# Minibinder variants against EthD

A helical tyrosine lay at the heart of the binding site on EthD, an ethyl tert-butyl ether degradation protein from Pseudomonadota. Around it were leucine, valine, methionine and phenylalanine side chains, interspersed with acidic residues. All structures and outcomes described here were computed rather than measured, so experiments might show different effects on binding.

Target sequence: MLVVLGFYRRKPGLSHQEFSDYWTNVHGPMLRDHPDIAPHIKYYVQHHLEPNPSGDMRDIGFDGFSEAWYDSAEDRARVVQSAAFQAIREDEAMFIDLTQTRVSVIDTQRVIIDNR

Starting minibinder, 71 residues: DYKNMSYEEALEALENAEEPALTYVRVMQALIKKAKRDGDDEALAKVFEFRRKGGGYEGLIEFVRKLIAQQ

Folding the sequences together gives this model.
């Protein structure tokens, strides 16, 4: 199982709300409804961060991050290199400041507390 | 107010945009909100199909023109 995080900042000129709504209502369905993309992503969640955190919390410079699970790095490579995924990358350029995007792979997950 | 944008207003915004990417984002949102507000499930499905097929800026102009013609 490969778990990938993508951290995104909104394109200059958009509000946080405009970014969040587009990401969920337009970009999300492009992934969910594509027969050559959606079956290869085991789990996909959009984490929408608070735009102006208060108290002890600090702004980390992003409007949100995606969490996407793939069976393997090979399966992910096949999806992201596909012609189908080109439309996803082109759509990102419409609402994301691509110069600020950060991508990371989760090395390991270690459950310390589970009170679910 | 693009929260209450008509199809004709959306077309005008796209044709006169100084910032095409921002205008694209705002018009796409306005079309979805309008379809939901109007209870127009067919229009909503068409917007998602347009985007799923990789529709770009010029395609959105054509798409909105078709919506106007179908009113």
């Amino acid at each position: 199982m490969l778990v990938v995080l993508g951290f995104y900042r909104r394109k200059p000129g958009l509000s946080h709300q405009e970014f969040s709504d587009y990401w969920t209502n337009v970009h999300g369905p492009m992934l969910r409804d594509h027969p050559d993309i959606a079956p290869h992503i085991k789990y996909y969640v959009q984490h929408h961060l608070e735009p102006n955190p208060s108290g002890d919390m600090r702004d980390i410079g992003f409007d949100g991050f995606s969490e996407a699970w793939y069976d393997s790095a090979e399966d992910r490579a096949r999806v992201v290199q596909s012609a189908a995924f080109q439309a996803i990358r082109e759509d990102e350029a419409m609402f994301i400041d691509l110069t600020q995007t950060r991508v990371s792979v989760i090395d390991t997950q270690r459950v310390i507390i589970d009170n679910r | 107010d693009y929260k209450n944008m008509s199809y004709e207003e959306a077309l005008e915004a796209l044709e006169n945009a100084e910032e095409p990417a921002l205008t694209y984002v705002r018009v796409m949102q306005a079309l979805i909100k309008k379809a939901k507000r109007d209870g127009d499930d067919e229009a909503l499905a068409k917007v998602f199909e347009f985007r799923r097929k990789g529709g770009g800026y010029e395609g959105l102009i054509e798409f909105v023109r078709k919506l106007i013609a179908q009113q």

The binder's second helix lay across target Tyr22 and reached the loop carrying Lys11, Gly13 and Leu14. Its third helix faced target Val26, Pro29, Met30 and Asp91. Each variant carried one binder mutation and was compared with the parent sequence, meaning the best design up to that point.

## The surface around target Tyr22

Q29M changed a helix 2 glutamine that hydrogen-bonded to the backbone of target Glu18 and rested against Asp21 and Tyr22. Predicted affinity rose, and the mutation was kept. Met29 gave up the hydrogen bond and lay against all three target residues. A flexible, nonpolar side chain probably suited the tyrosine ring and cost less to remove from water than an amide.

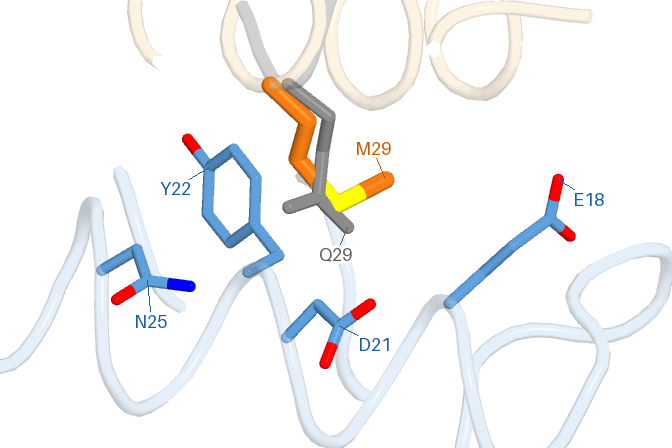
Q29M near target Glu18, Asp21 and Tyr22, with the old side chain in gray, the new one in orange and target residues in blue. Only one of the repeated predictions is pictured each time, with dashes for its possible hydrogen bonds; the description keeps to bonds found in a majority of the models.

On helix 3, R51K replaced an arginine that touched target Val26, Met30 and Asp91, forming a salt bridge with the aspartate. Predicted binding was much stronger, and this variant became the parent sequence. Lys51 kept the salt bridge and the contacts with Val26 and Met30, though it no longer pressed against Asp91. Its compact charged tip may have fitted more easily than a broad guanidinium group, but such similar contacts did not explain the size of the gain.

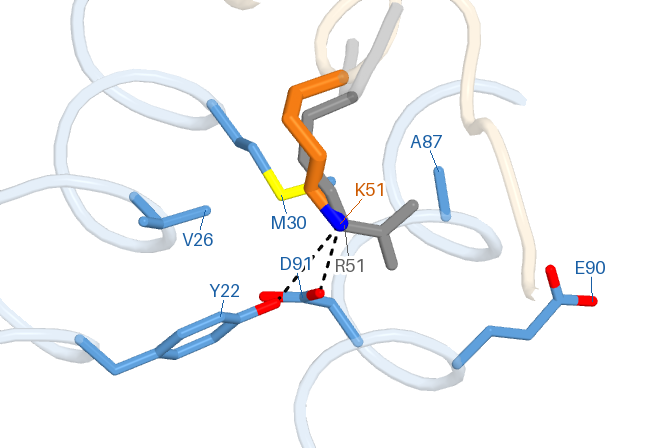
R51K among target Tyr22, Val26, Met30 and Asp91.

## Helix 2 and the acidic side of the site

Binder Ala21, near the start of helix 2, sat against target Lys11 and Met94. With A21P, predicted affinity was essentially unchanged, so the alanine stayed. Proline touched the same residues, and binder Arg26 added packing against target Glu18. The first turn of a helix often accommodates proline, which may explain the tolerance.

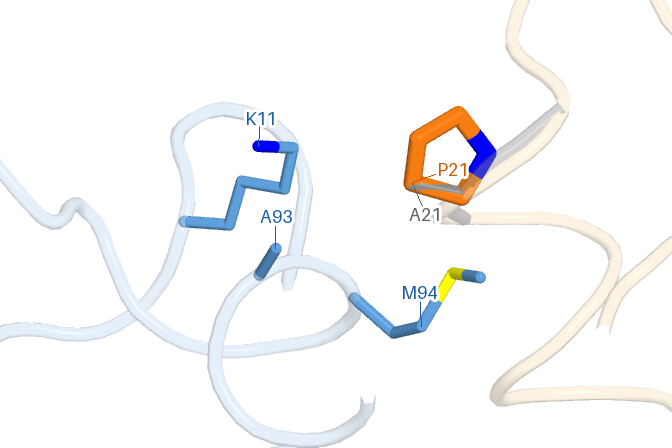
A21P beside target Lys11, Ala93 and Met94.

M29R put a positive charge where the binder's methionine met target Asp21 and Tyr22. The variant underperformed badly in silico and was dropped. It could not be placed reliably on the target, so its contacts were unknown. Despite the acidic residues nearby, the position may have been too enclosed for a large, charged group.

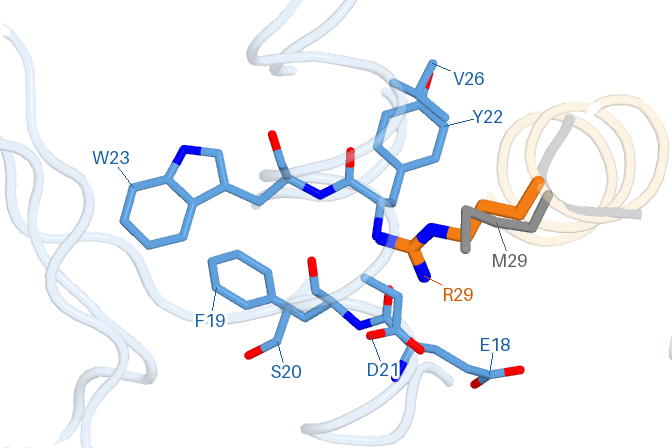
M29R laid onto the parent's pose, near target Glu18, Asp21 and Tyr22.

R52Y altered a helix 3 arginine that only grazed target Asp33 and His34. Predicted binding was about as strong as before, and the parent sequence was retained. Tyr52 leaned on target Met30 and His34 and hydrogen-bonded to the Met30 backbone. Binder Met29 also reached target Asn25, while binder Ile32 and Phe48 reached target Val26. However, binder Ala21 and Val25 lost touch with target Met94, and binder Arg26 lost its hydrogen bond to target Gly13. Gains on one side plausibly cancelled losses on the other.

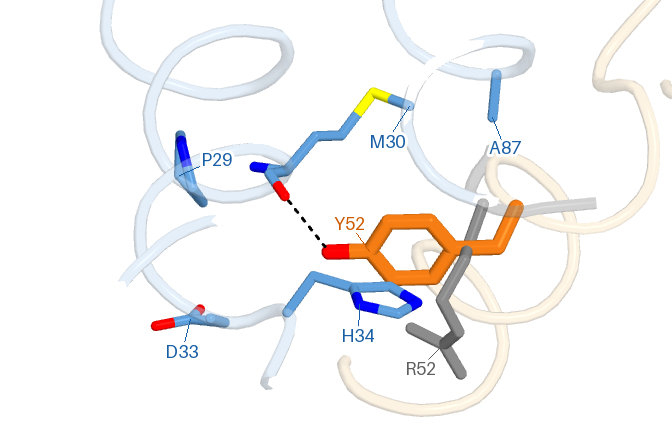
R52Y with the parent laid onto the new pose, near target Met30, Asp33 and His34.

In helix 2, binder Arg26 hydrogen-bonded to the backbone of target Gly13 and formed a salt bridge with Glu18. R26D reversed its charge. Predicted affinity fell sharply, and the arginine was kept. Asp26 made no lasting contact with the target, and the binder adopted a different pose. Aspartate was probably too short to reach the loop and was likely repelled by Glu18.

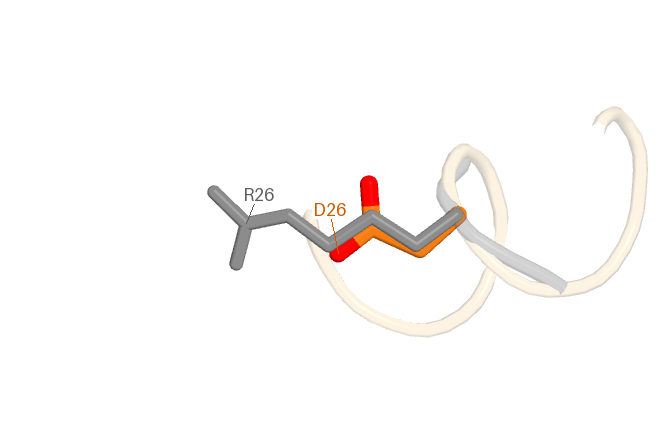
R26D with the parent laid onto the new pose and no target residue close enough to be drawn.

## Helix 3 opposite target Asp91

K51Y substituted an aromatic ring for the lysine that lay along target Val26 and Met30 and paired with Asp91. Predicted binding was far weaker, so the mutation was discarded. Tyr51 covered target Val26, Pro29 and Met30 but made no salt bridge. Binder Phe48 lost its contact with Pro29, while binder Met29 and Arg52 settled against target Asn25 and Asp33, respectively. The added packing apparently could not replace the charge pair.

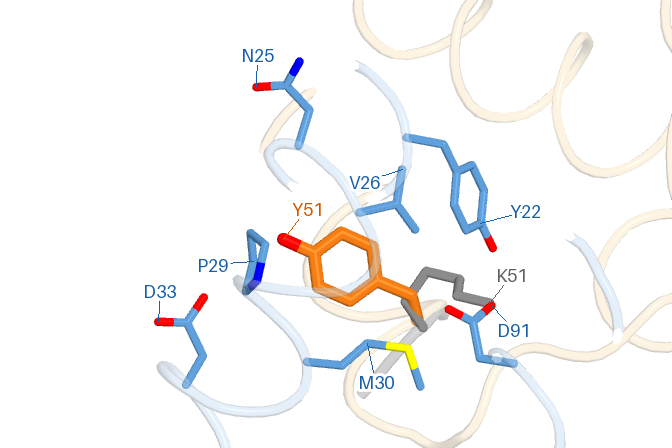
K51Y among target Val26, Pro29, Met30 and Asp91.

K51Q exchanged the same lysine, the partner of target Asp91, for a neutral amide. This variant underperformed in silico, though less severely than the tyrosine, and lysine remained. Gln51 still touched target Val26 and Met30 and formed a hydrogen bond to Asp91, which seemed only a partial substitute for the salt bridge. Since arginine had also trailed lysine, shape probably mattered alongside charge.

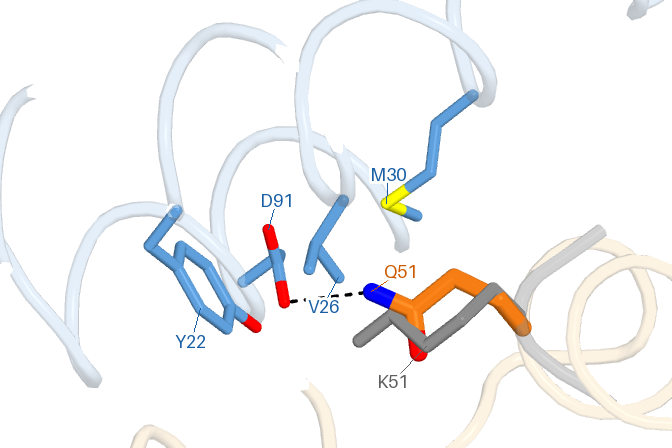
K51Q with target Tyr22, Val26, Met30 and Asp91.

## The target loop and the Leu14 pocket

R26L placed a nonpolar side chain where the binder's arginine engaged the target's Gly13 backbone and Glu18 carboxylate. A steep fall in predicted affinity ruled it out. Leu26 rested against Glu18 but could form neither the hydrogen bond nor the salt bridge, suggesting that packing alone was insufficient here.

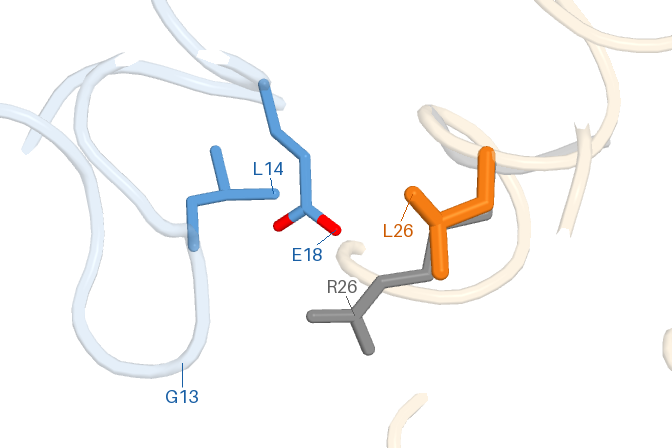
R26L near target Gly13, Leu14 and Glu18.

Binder Val25, on helix 2, was tucked among target Leu14, Tyr22, Met94 and Phe95, and V25Y enlarged it considerably. The result was much weaker predicted binding, and valine was retained. No dependable bound arrangement emerged. The likeliest reading was that a pocket suited to valine had no room for a tyrosine ring.

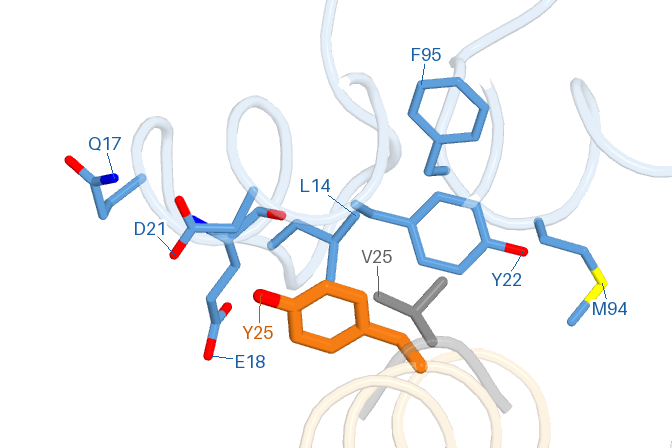
V25Y among target Leu14, Tyr22, Met94 and Phe95.

## The rim at target Met94 and Pro29

Y57W changed a helix 4 tyrosine that just brushed target Met94. The variant performed on a par with the parent sequence in silico and was not adopted. Trp57 found no persistent partner on the target, although binder Arg26 gained packing against target Glu18. Position 57 was probably too peripheral for a larger ring to matter.

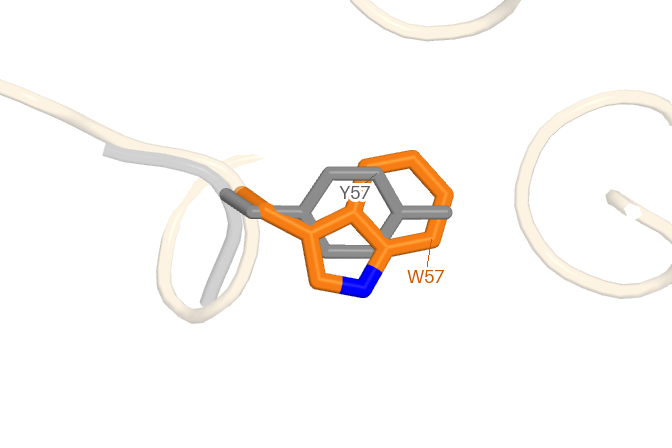
Y57W, with no target residue near enough to be shown.

F48M replaced the helix 3 phenylalanine that rested on target Pro29. Predicted affinity held roughly steady, leaving the parent sequence as it was. Met48 preserved the proline contact, and binder Met29 picked up target Asn25. Either hydrophobic side chain seemed able to cover this patch.

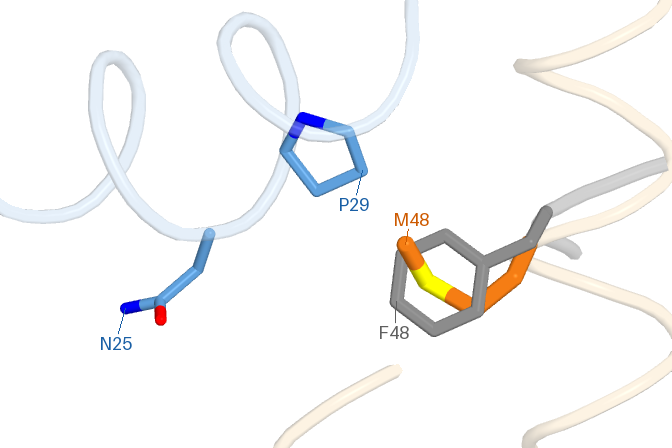
F48M beside target Asn25 and Pro29.

Y57K introduced a flexible, charged residue in place of the tyrosine at the fringe of target Met94. There was little change in predicted binding, and the tyrosine stayed. Lys57 did lie against Met94, presumably through its hydrocarbon stem, but this outlying contact appeared to add little.

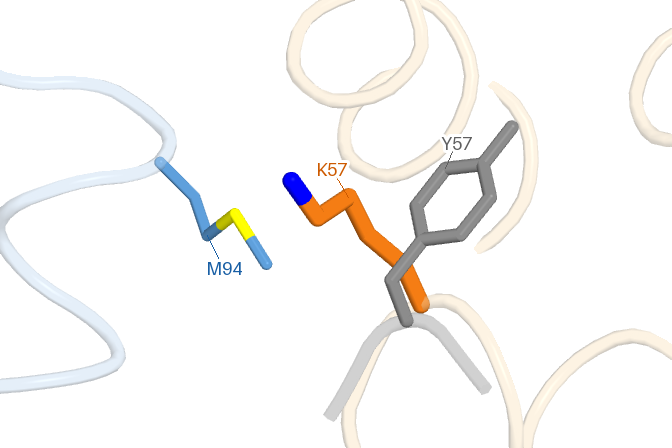
Y57K next to target Met94.

## The central face of helix 2

V25Q brought a longer, polar side chain into the valine's pocket of target Leu14, Tyr22, Met94 and Phe95. It underperformed by a wide margin in silico and was set aside. Gln25 kept Leu14 and Tyr22 but lost Met94 and Phe95, while binder Met29 gained target Asn25. The amide was probably a poor match for these nonpolar surroundings.

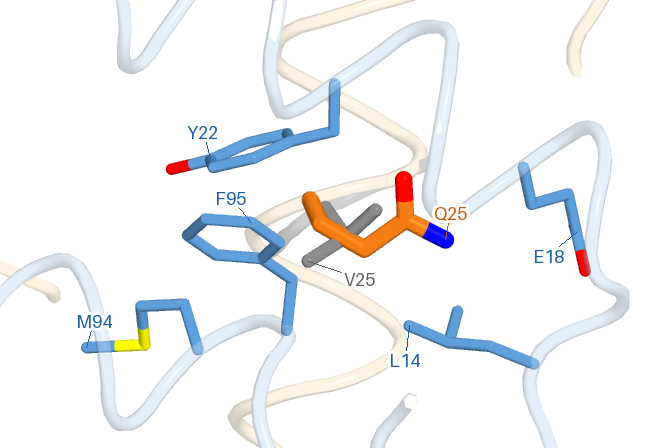
V25Q with target Leu14, Tyr22, Met94 and Phe95.

R26Y swapped the arginine linked to target Gly13 and Glu18 for a tyrosine. Predicted affinity fell, though less than with aspartate or leucine, and the mutation was not kept. Tyr26 hydrogen-bonded to both the Gly13 backbone and Glu18, and it touched target Leu14 and Glu18. The salt bridge was gone, as was the contact between binder Val25 and target Leu14. Retaining hydrogen bonds may have softened the loss of charge.

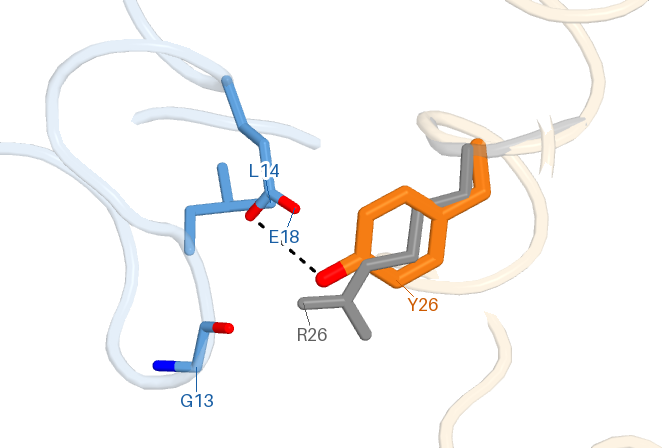
R26Y beside target Gly13, Leu14 and Glu18.

M28V shortened a binder methionine that lay against target Tyr22 and Val26. The variant outperformed the parent sequence in silico and took its place. Val28 touched the same residues, so the contacts alone did not explain the gain. A compact side chain may have covered the patch while giving up less conformational freedom.

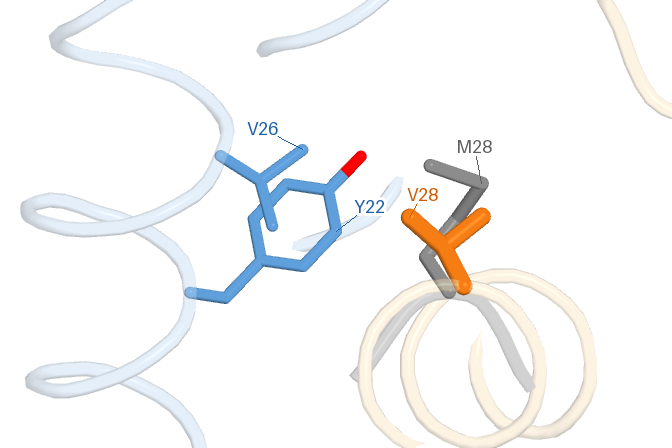
M28V against target Tyr22 and Val26.

M29R was then tested in the Val28 background, where binder Met29 touched target Glu18, Asp21 and Tyr22. Predicted binding was far weaker, and methionine was retained. As before, no reliable pose was obtained. Shrinking the neighboring residue apparently did not make a bulky charge acceptable here.

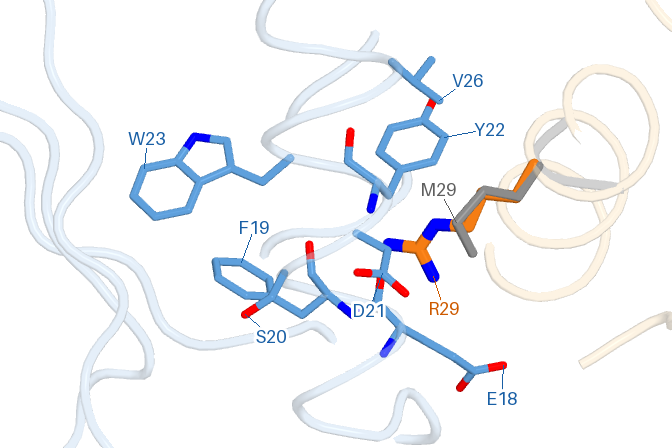
M29R laid onto the parent's pose, with target Glu18, Asp21, Tyr22 and Val26.

V25K placed a lysine where the binder's valine nestled against target Leu14, Tyr22, Met94 and Phe95. Predicted affinity fell heavily, and the mutation was rejected. The binder's placement was too uncertain to assign contacts. Burying a long, charged side chain was probably costly, consistent with the pocket's poor tolerance of tyrosine and glutamine.

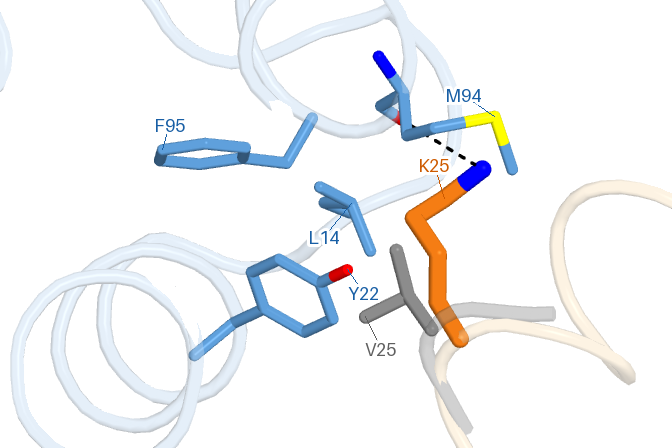
V25K among target Leu14, Tyr22, Met94 and Phe95.

## The whole interface

The best design combined Q29M, R51K and M28V. Its predicted binding was much stronger than that of the starting design, and its interface was modelled with confidence.

Best sequence: DYKNMSYEEALEALENAEEPALTYVRVVMALIKKAKRDGDDEALAKVFEFKRKGGGYEGLIEFVRKLIAQQ

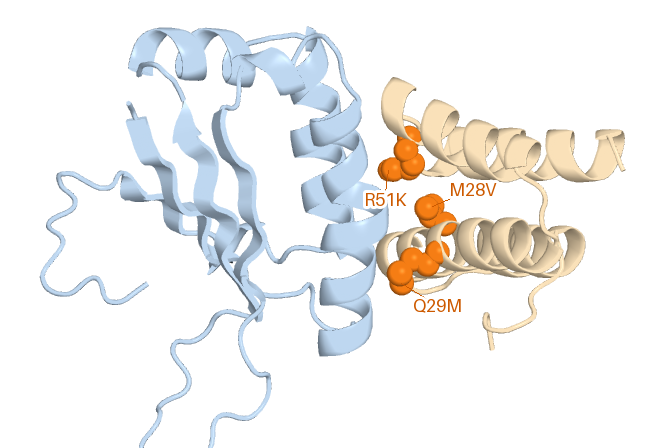
The whole final complex, with the target in pale blue, the binder in pale orange and side chains that differ from the start as orange spheres.

The predictions favored a closely fitted hydrophobic face on binder helix 2, centered on target Tyr22. This meant a small valine at position 25, in the pocket completed by target Leu14, Met94 and Phe95, together with a compact valine at 28 and a flexible, uncharged methionine at 29. Binder Ala21, Leu22 and Tyr24 extended the face toward the target loop and Met94.

On either side, the models preferred a particular positive residue. Arginine at binder position 26 engaged both the backbone of target Gly13 and the side chain of Glu18. Lysine at 51 crossed target Val26 and Met30 to pair with Asp91, and in the best design it also hydrogen-bonded to target Tyr22. Binder positions 21, 48, 52 and 57 tolerated the substitutions tried without clear benefit.

The predictions argued against larger or polar residues at binder position 25, arginine at 29, and loss of the positive charge at 26 or 51, even where the replacement offered extra packing or a hydrogen bond.